# Fitting a nanobody to the RelE toxin

The site on RelE, the toxin of the bacterial RelEB toxin-antitoxin system, posed a problem of mixed chemistry. Aromatic and aliphatic side chains lay among charged residues and exposed backbone, so a binder had to cover nonpolar surface without stranding polar groups. All structures and binding outcomes here were predicted by computer, not measured.

Target sequence: MITVAETGTFQRKANQLLSEEEKSDLIAYLSENPQSGVLIQNTGGIRKLRWARSGGGKSGGVRVICYFHSEIMPLYLLTVFGKNEKANISMKEKQVLSRLVKELVSFWS

Starting nanobody: QVQLQESGGGLVQAGGSLRLSCAGSGRISRFDAMAWFRQAPGKEREFVSSINWLIESKVYRDSVKGRFTIARDNAANAVYLQMNSLKPEDTAVYYCAAYRYDSGKNYWGQGTQVTVSS

Predicted structure:
């Protein structure tokens, strides 16, 4: 079981999109399954995880953008967005987040 | 090389509190992240807590969550670790570390001893 860390960006968006219970469930799941989701190409290992919200009939779940390098550092929750908001992160977002995760690995190494 | 200095360690009874402080030879605002690690005799160094103000993230080792609080005080030019409800297993040398993204390097202090008696 690994430590899960939230960025300020993730926290602000998750407060709008998820209940506290849903966020707690997501964090518990990722702490035990850190390689969940699909790799986003050309990001150095950033993953997109589909996460269902309870209460069926809603306009889909959320997409969680996270980064897991190894057990030397926490799994980082970088951002989250609703399915209806957008399909994927943009190329500009990929570039910004890729740079960030390289710096996070350096900090923990 | 940047010099970091820990202070505030000592001997305390179980259930007690200590506050560790970490200050640099210059302004700590030039660092992007700072962290506390600890090492008990015969054990490997382990992560305790970190604060990264560039991404607004605080992280705690599970065993100290709810008992320890990390915070930056720019006016005091220090990062501190408030340690409450101390247990004998918290006994260790505590190290401060700091990181600057532009240098890509971690900088370490010399450590401060924390001893928790039962």

Numbering runs sequentially along each chain, without an antibody scheme, and all edits were made in the binder.

In the starting model, the binder's CDR2 lay against the target's Glu6, Thr7, Gly8, Arg12, Pro74, Tyr76 and Leu100. CDR3 met the target helix bearing Glu103, Ser106 and Phe107, while binder residues 33, 47 and 50 covered Phe107 and Trp108 between them. This design was the first running best.

## 1. Asn106Tyr

Asn106Tyr, in CDR3, was computed to be strongly unfavorable. The asparagine had hydrogen-bonded to the backbone of the target's Ser106 and Phe107, but the mutant had no reliable pose. A bulky ring may have fitted poorly so near that backbone.

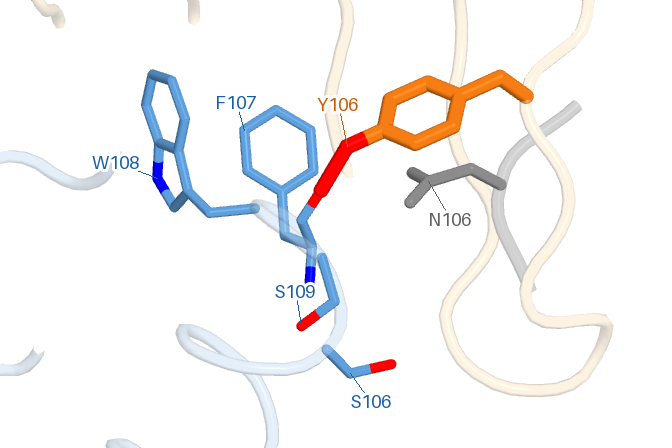
Asn106Tyr beside target Ser106, Phe107 and Trp108, with the old side chain gray, the new one orange and target residues blue. The close-ups each come from a single predicted structure, whose polar contacts are dashed; the text follows the consensus of the predictions, so the two can differ.

## 2. Ala35Leu, Ser57Gly and Tyr99Leu

Together, Ala35Leu, Ser57Gly and Tyr99Leu were computed to be highly unfavorable. On the target, Ala35 had grazed Phe107, Ser57 had bonded to the Glu6 backbone, and Tyr99 had bonded to Glu103 while covering Ser106 and Phe107. Neither new side chain at 57 or 99 could keep those hydrogen bonds, but with no dependable pose, the cause remained unresolved.

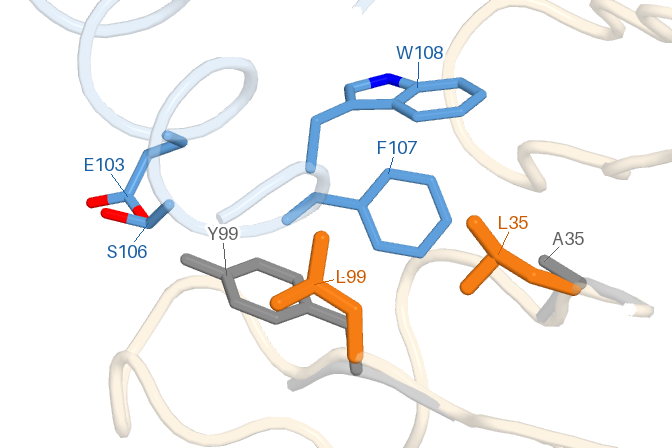
Tyr99Leu and Ala35Leu, overlaid on the earlier pose, near target Glu103, Ser106 and Phe107.

## 3. Asp32Asn

Asp32Asn, in CDR1, was computed to be strongly favorable and became the running best. Neither residue touched the target steadily, so direct contacts did not explain the gain. Elsewhere, the binder's Ala35 settled against the target's Phe107, Tyr99 packed on Glu103, and Asp102 gained a backbone hydrogen bond to Glu103. Removing a negative charge may have eased the approach to that glutamate.

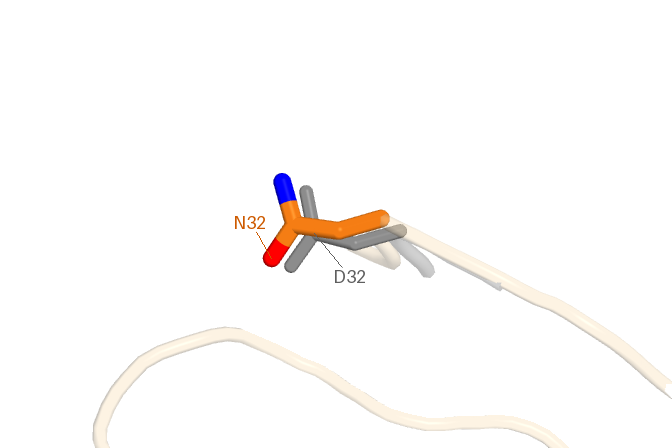
Asp32Asn, with no target residue close enough to be drawn.

## 4. Tyr99Lys, Asp102Tyr and Lys105Thr

The CDR3 edits Tyr99Lys, Asp102Tyr and Lys105Thr gave a markedly unfavorable prediction. Lys99 reached the backbone of the target's Ser106 and Ser109 and still met Phe107, but abandoned Glu103. Tyr102 relieved a like-charge pairing with Glu103, yet lost the backbone bond to it, and Thr105 made no lasting contact. The loop's weaker hold on Glu103 plausibly contributed.

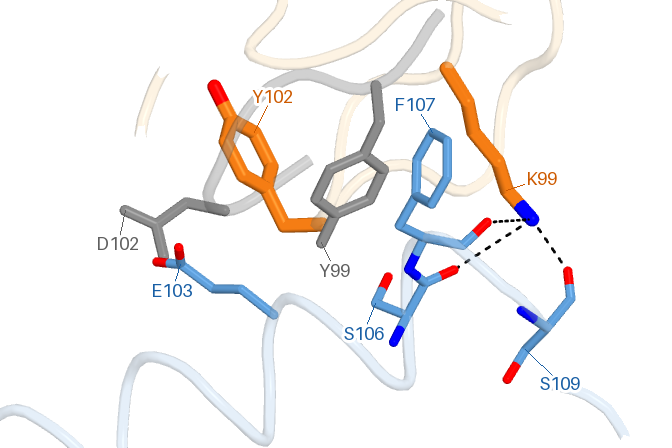
Tyr99Lys and Asp102Tyr near target Glu103, Ser106, Phe107 and Ser109.

## 5. Glu56Leu, Tyr101Leu and Asp102Asn

Combining Glu56Leu, Tyr101Leu and Asp102Asn was computed to be very unfavorable. No credible pose emerged. Glu56 had joined the target's Gly8 backbone to backbone and formed a salt bridge with Arg12, which leucine could not do. Binder residues 101 and 102 had both contacted the target's Glu103, so the lost bridge was only one candidate cause.

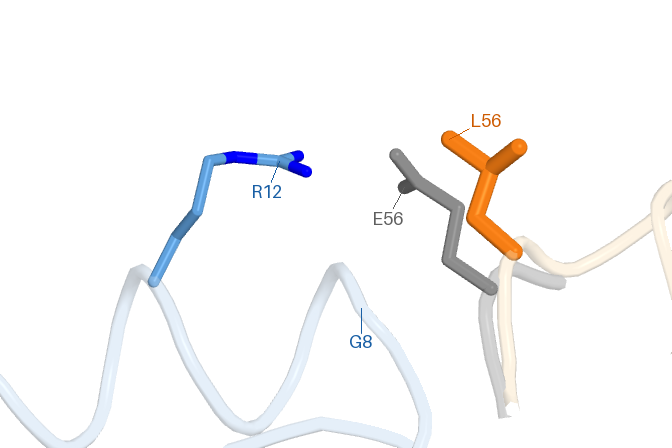
Glu56Leu beside target Gly8 and Arg12.

## 6. Ser57Ala, Tyr99Trp and Gly104Asn

The mutant carrying Ser57Ala, Tyr99Trp and Gly104Asn was computed to be far less favorable than the running best. Trp99 covered the same target residues as tyrosine but made no hydrogen bonds to Glu103 or Ser106. Ala57 lost the bond to the target's Glu6 and only brushed the nearby surface. A new bond from Asn104 to the target's Ser106 apparently did not compensate.

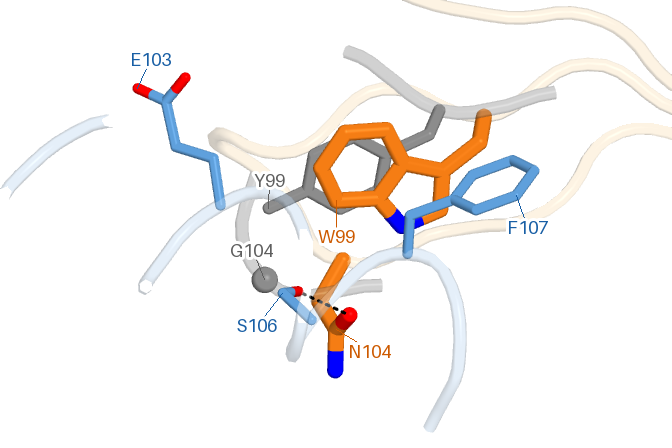
Tyr99Trp and Gly104Asn near target Glu103, Ser106 and Phe107.

## 7. Ser50Leu, Glu56Asn and Tyr101His

For Ser50Leu, Glu56Asn and Tyr101His, the computed effect was severely unfavorable. The mutant's placement was uncertain. Leucine added bulk where serine had met the target's Phe107 and Trp108, neutral asparagine could not form the salt bridge with Arg12, and histidine shrank the ring that had rested on Glu103. Any of these could have mattered.

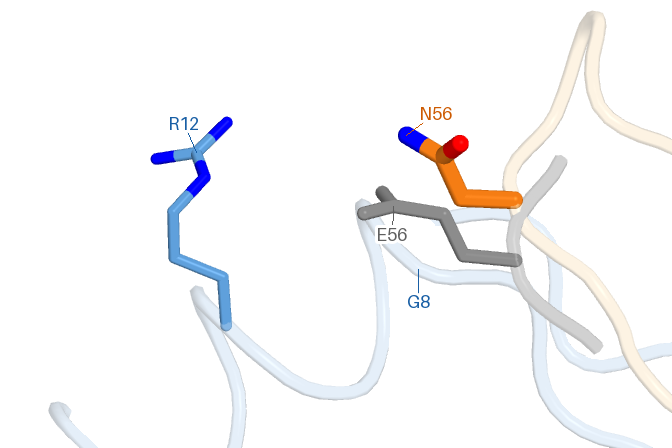
Glu56Asn beside target Gly8 and Arg12.

## 8. Ser57Arg, Val59Ala and Tyr99Arg

Ser57Arg, Val59Ala and Tyr99Arg were jointly computed to be strongly unfavorable. Long cations replaced the serine bonded to the target's Glu6 backbone and the tyrosine lying on Phe107, while alanine shortened the side chain against Pro74. Although acidic target residues lay nearby, the added positive charge yielded no trustworthy pose.

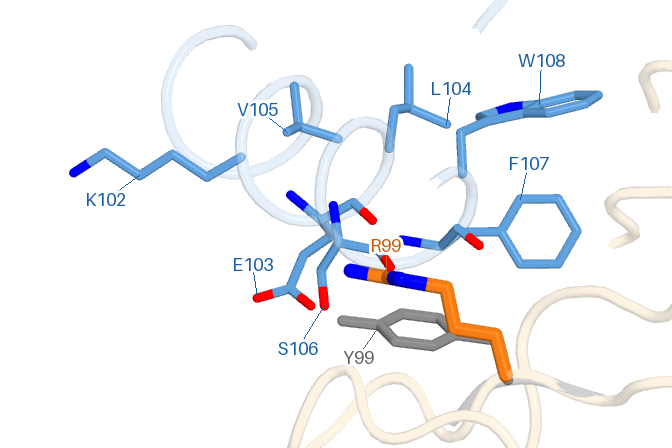
Tyr99Arg, overlaid on the earlier pose, near target Glu103, Ser106 and Phe107.

## 9. Ala33Phe, Tyr99Arg and Tyr101Asp

A heavily unfavorable prediction followed Ala33Phe, Tyr99Arg and Tyr101Asp. Phe33 reached the target's Leu104 as well as Phe107, and Arg99 kept Ser106 and Phe107. However, binder residues 99, 101 and 102 all lost interactions with the target's Glu103, which Asp101 may have repelled. The binder's Ser50 also slipped off Phe107.

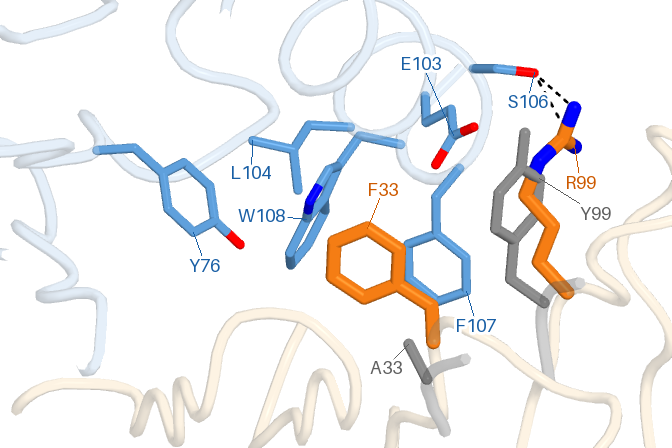
Tyr99Arg and Ala33Phe near target Glu103, Leu104, Ser106 and Phe107.

## 10. Val59Leu, Asp102Tyr and Asn106Ile

Val59Leu, Asp102Tyr and Asn106Ile were computed to be deeply unfavorable as a set. Leucine lengthened the side chain against the target's Pro74, tyrosine added bulk beside Glu103, and isoleucine removed the amide bonded to the Phe107 backbone. Without a convincing pose, their effects could not be separated.

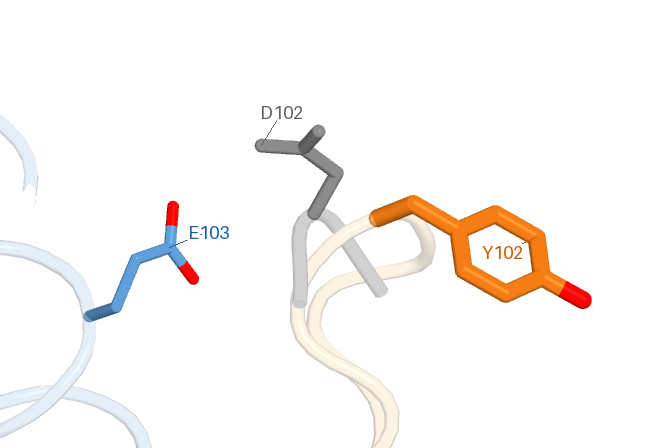
Asp102Tyr, overlaid on the earlier pose, beside target Glu103.

## 11. Ala33Phe, Tyr99Arg and Asn106Ile

With Ala33Phe, Tyr99Arg and Asn106Ile, the computed change was sharply unfavorable. This was despite Arg99 forming a salt bridge with the target's Glu103 and Phe33 covering Leu104, Phe107 and Trp108. Ile106 lost the backbone bond to Phe107, the binder's Ser50 left that ring, and its Tyr101 and Asp102 lost interactions with Glu103. The larger side chains may have displaced their neighbors.

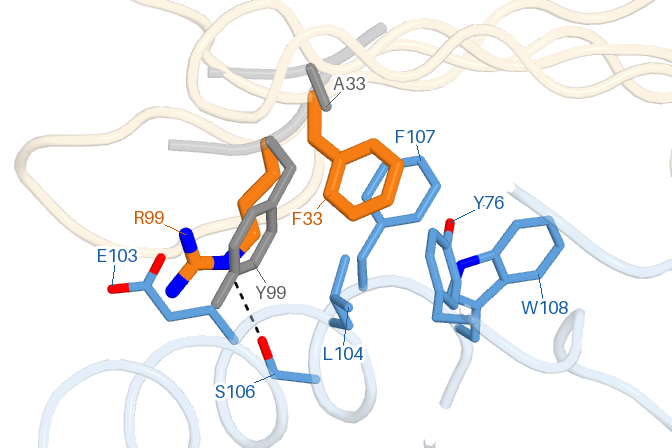
Tyr99Arg and Ala33Phe near target Glu103, Leu104, Phe107 and Trp108.

## 12. Met34Leu, Ile55Leu and Tyr99Phe

Met34Leu, Ile55Leu and Tyr99Phe were computed to be very unfavorable in combination. Met34 had only skimmed the target's Phe107, Ile55 had nestled among Thr7, Tyr76 and Leu100, and the Tyr99 hydroxyl had offered hydrogen bonding to the helix. Each edit was conservative, yet no well-defined pose remained to explain the loss.

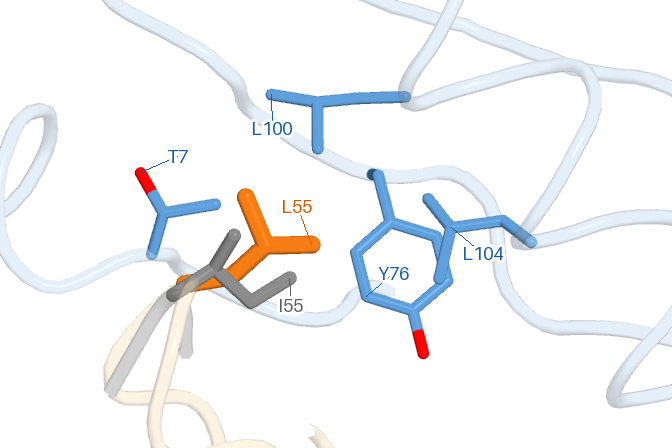
Ile55Leu among target Thr7, Tyr76, Leu100 and Leu104.

## 13. Tyr99Phe

Alone, Tyr99Phe was computed to be strongly unfavorable. The ring stayed on the target's Ser106 and Phe107, but lost its hydrogen bonds and its packing on Glu103. The binder's Asp102 also let go of Glu103, and Ala35 left Phe107, although Tyr101 gained that ring. In this background, the hydroxyl seemed important for holding Glu103.

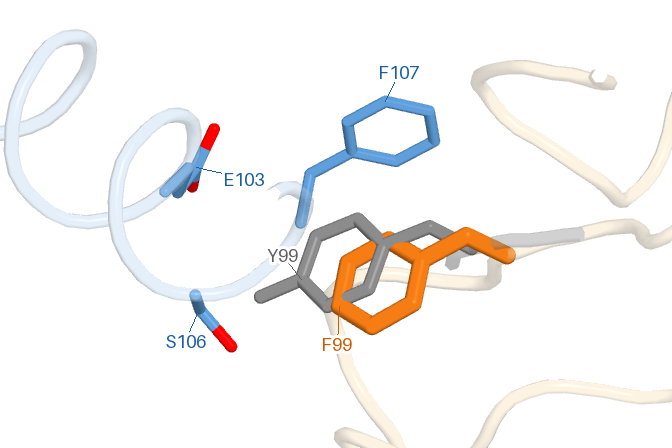
Tyr99Phe near target Glu103, Ser106 and Phe107.

## 14. Ala33Ile, Ile55Leu and Tyr99Phe

Ala33Ile, Ile55Leu and Tyr99Phe were computed to be favorable, and this mutant became the running best. Ile33 and Phe99 both packed on the target's Glu103 and Phe107, while the binder's Asn32 now hydrogen-bonded to Glu103. Leu55 traded the target's Tyr76 for Leu104, and the binder's Leu54 reached Leu100. The hydrogen bonds from binder Asp102 and Asn106 disappeared.

CDR1 appeared to have taken over the polar role of Tyr99. Mutant 12 differed only in carrying Met34Leu instead of Ala33Ile, so the choice between those edits mattered, though either could have driven the difference.

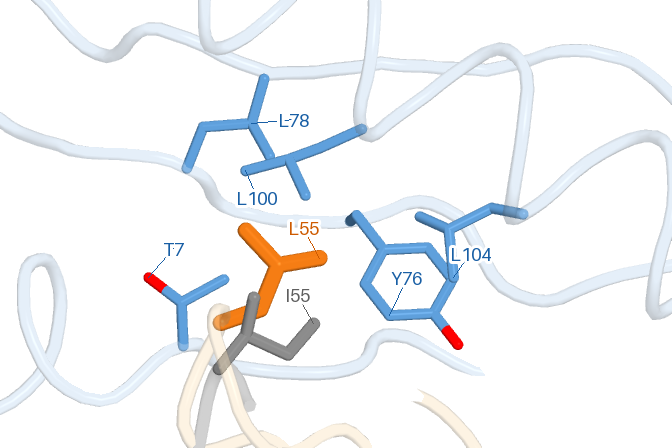
Ile55Leu among target Thr7, Tyr76, Leu78, Leu100 and Leu104.

## 15. Phe31Tyr, Ser57Val and Tyr101Ser

The computed effect of Phe31Tyr, Ser57Val and Tyr101Ser was favorable, and all were carried into the running best. Val57 exchanged a hydrogen bond to the target's Glu6 backbone for packing on Ala5, Glu6, Thr7 and Tyr76. Ser101 kept Glu103 but released Lys102, Tyr31 made no steady contact, and the binder's Phe37 reached Phe107. Valine's fit against the strands was a plausible contributor, though it was never tested alone.

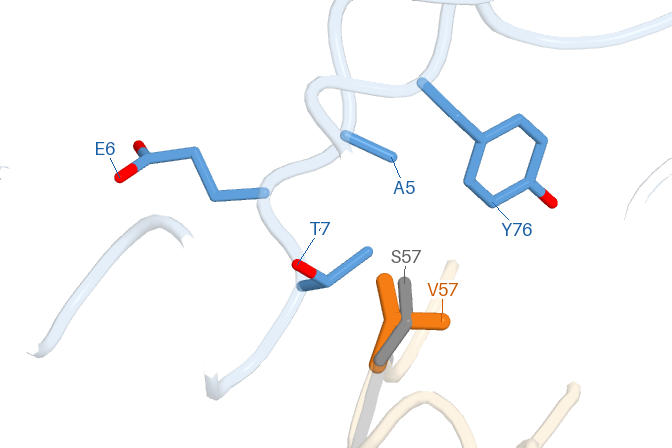
Ser57Val against target Ala5, Glu6, Thr7 and Tyr76.

## 16. Ser50Phe, Leu55Tyr and Phe99Asn

Ser50Phe, Leu55Tyr and Phe99Asn were computed to be highly unfavorable. The mutant found no secure pose. Rings may have crowded the spaces where Ser50 met the target's Phe107 and Leu55 met Thr7, Leu100 and Leu104, while Asn99 withdrew aromatic cover from the helix.

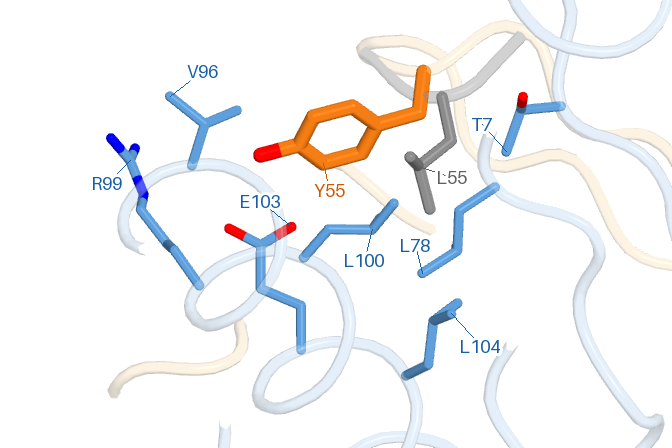
Leu55Tyr near target Thr7, Leu78, Leu100 and Leu104.

## 17. Ser50Ile

Ser50Ile was computed to be unfavorable. Isoleucine kept the target's Phe107 and added Trp108, but the binder's Phe47 lost its packing on Phe107. Extra bulk apparently came at a neighbor's expense, consistent with the poor predictions for mutants carrying leucine or phenylalanine here.

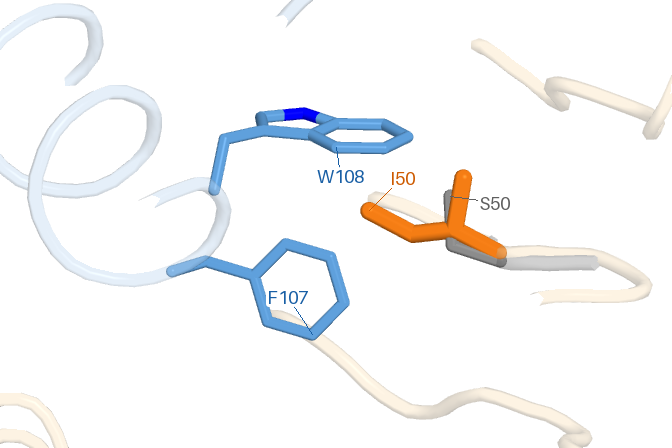
Ser50Ile beside target Phe107 and Trp108.

## The final design

Mutant 15 was the overall best, with a confidently modelled interface and far more favorable predicted binding than the start. It carried Phe31Tyr, Asp32Asn, Ala33Ile, Ile55Leu, Ser57Val, Tyr99Phe and Tyr101Ser.

Final sequence: QVQLQESGGGLVQAGGSLRLSCAGSGRISRYNIMAWFRQAPGKEREFVSSINWLLEVKVYRDSVKGRFTIARDNAANAVYLQMNSLKPEDTAVYYCAAFRSDSGKNYWGQGTQVTVSS

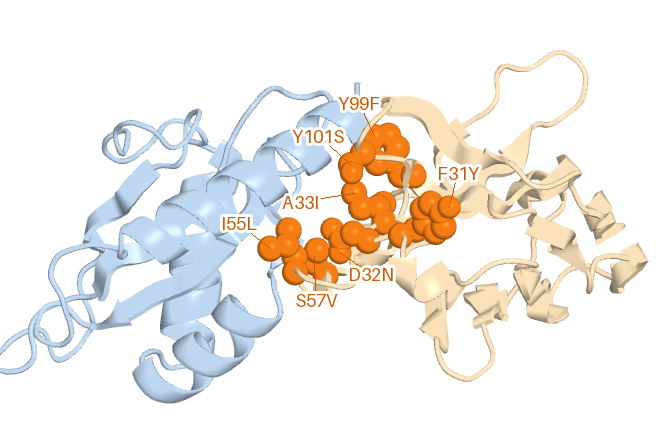
The final complex, with the target pale blue, the binder pale orange and side chains that differ from the start as orange spheres.

## What this target wants

The predictions favored enclosing the target's Phe107 with aliphatic side chains at binder positions 33 and 35, aromatic rings at 37, 47 and 99, and a small serine at 50. The target's Glu103 was best served by a neutral hydrogen-bonding partner, first Tyr99 and later Asn32, with packing around it.

In CDR2, they favored leucines at 54 and 55 against the target's Leu100, with Leu55 also meeting Thr7 and Leu104. Compact valines at 57 and 59 covered the patch around Tyr76 and Pro74. Binder residues 55 and 56 held the Gly8 backbone, and Glu56 paired with Arg12 in every running best.

The clearest things to avoid were aspartate at 32, a larger side chain at 50, tyrosine at 106, and removing the Tyr99 hydroxyl without another partner for Glu103. Cations at 99, phenylalanine at 33 and neutral residues at 56 were also disfavored, though only in combination with other edits.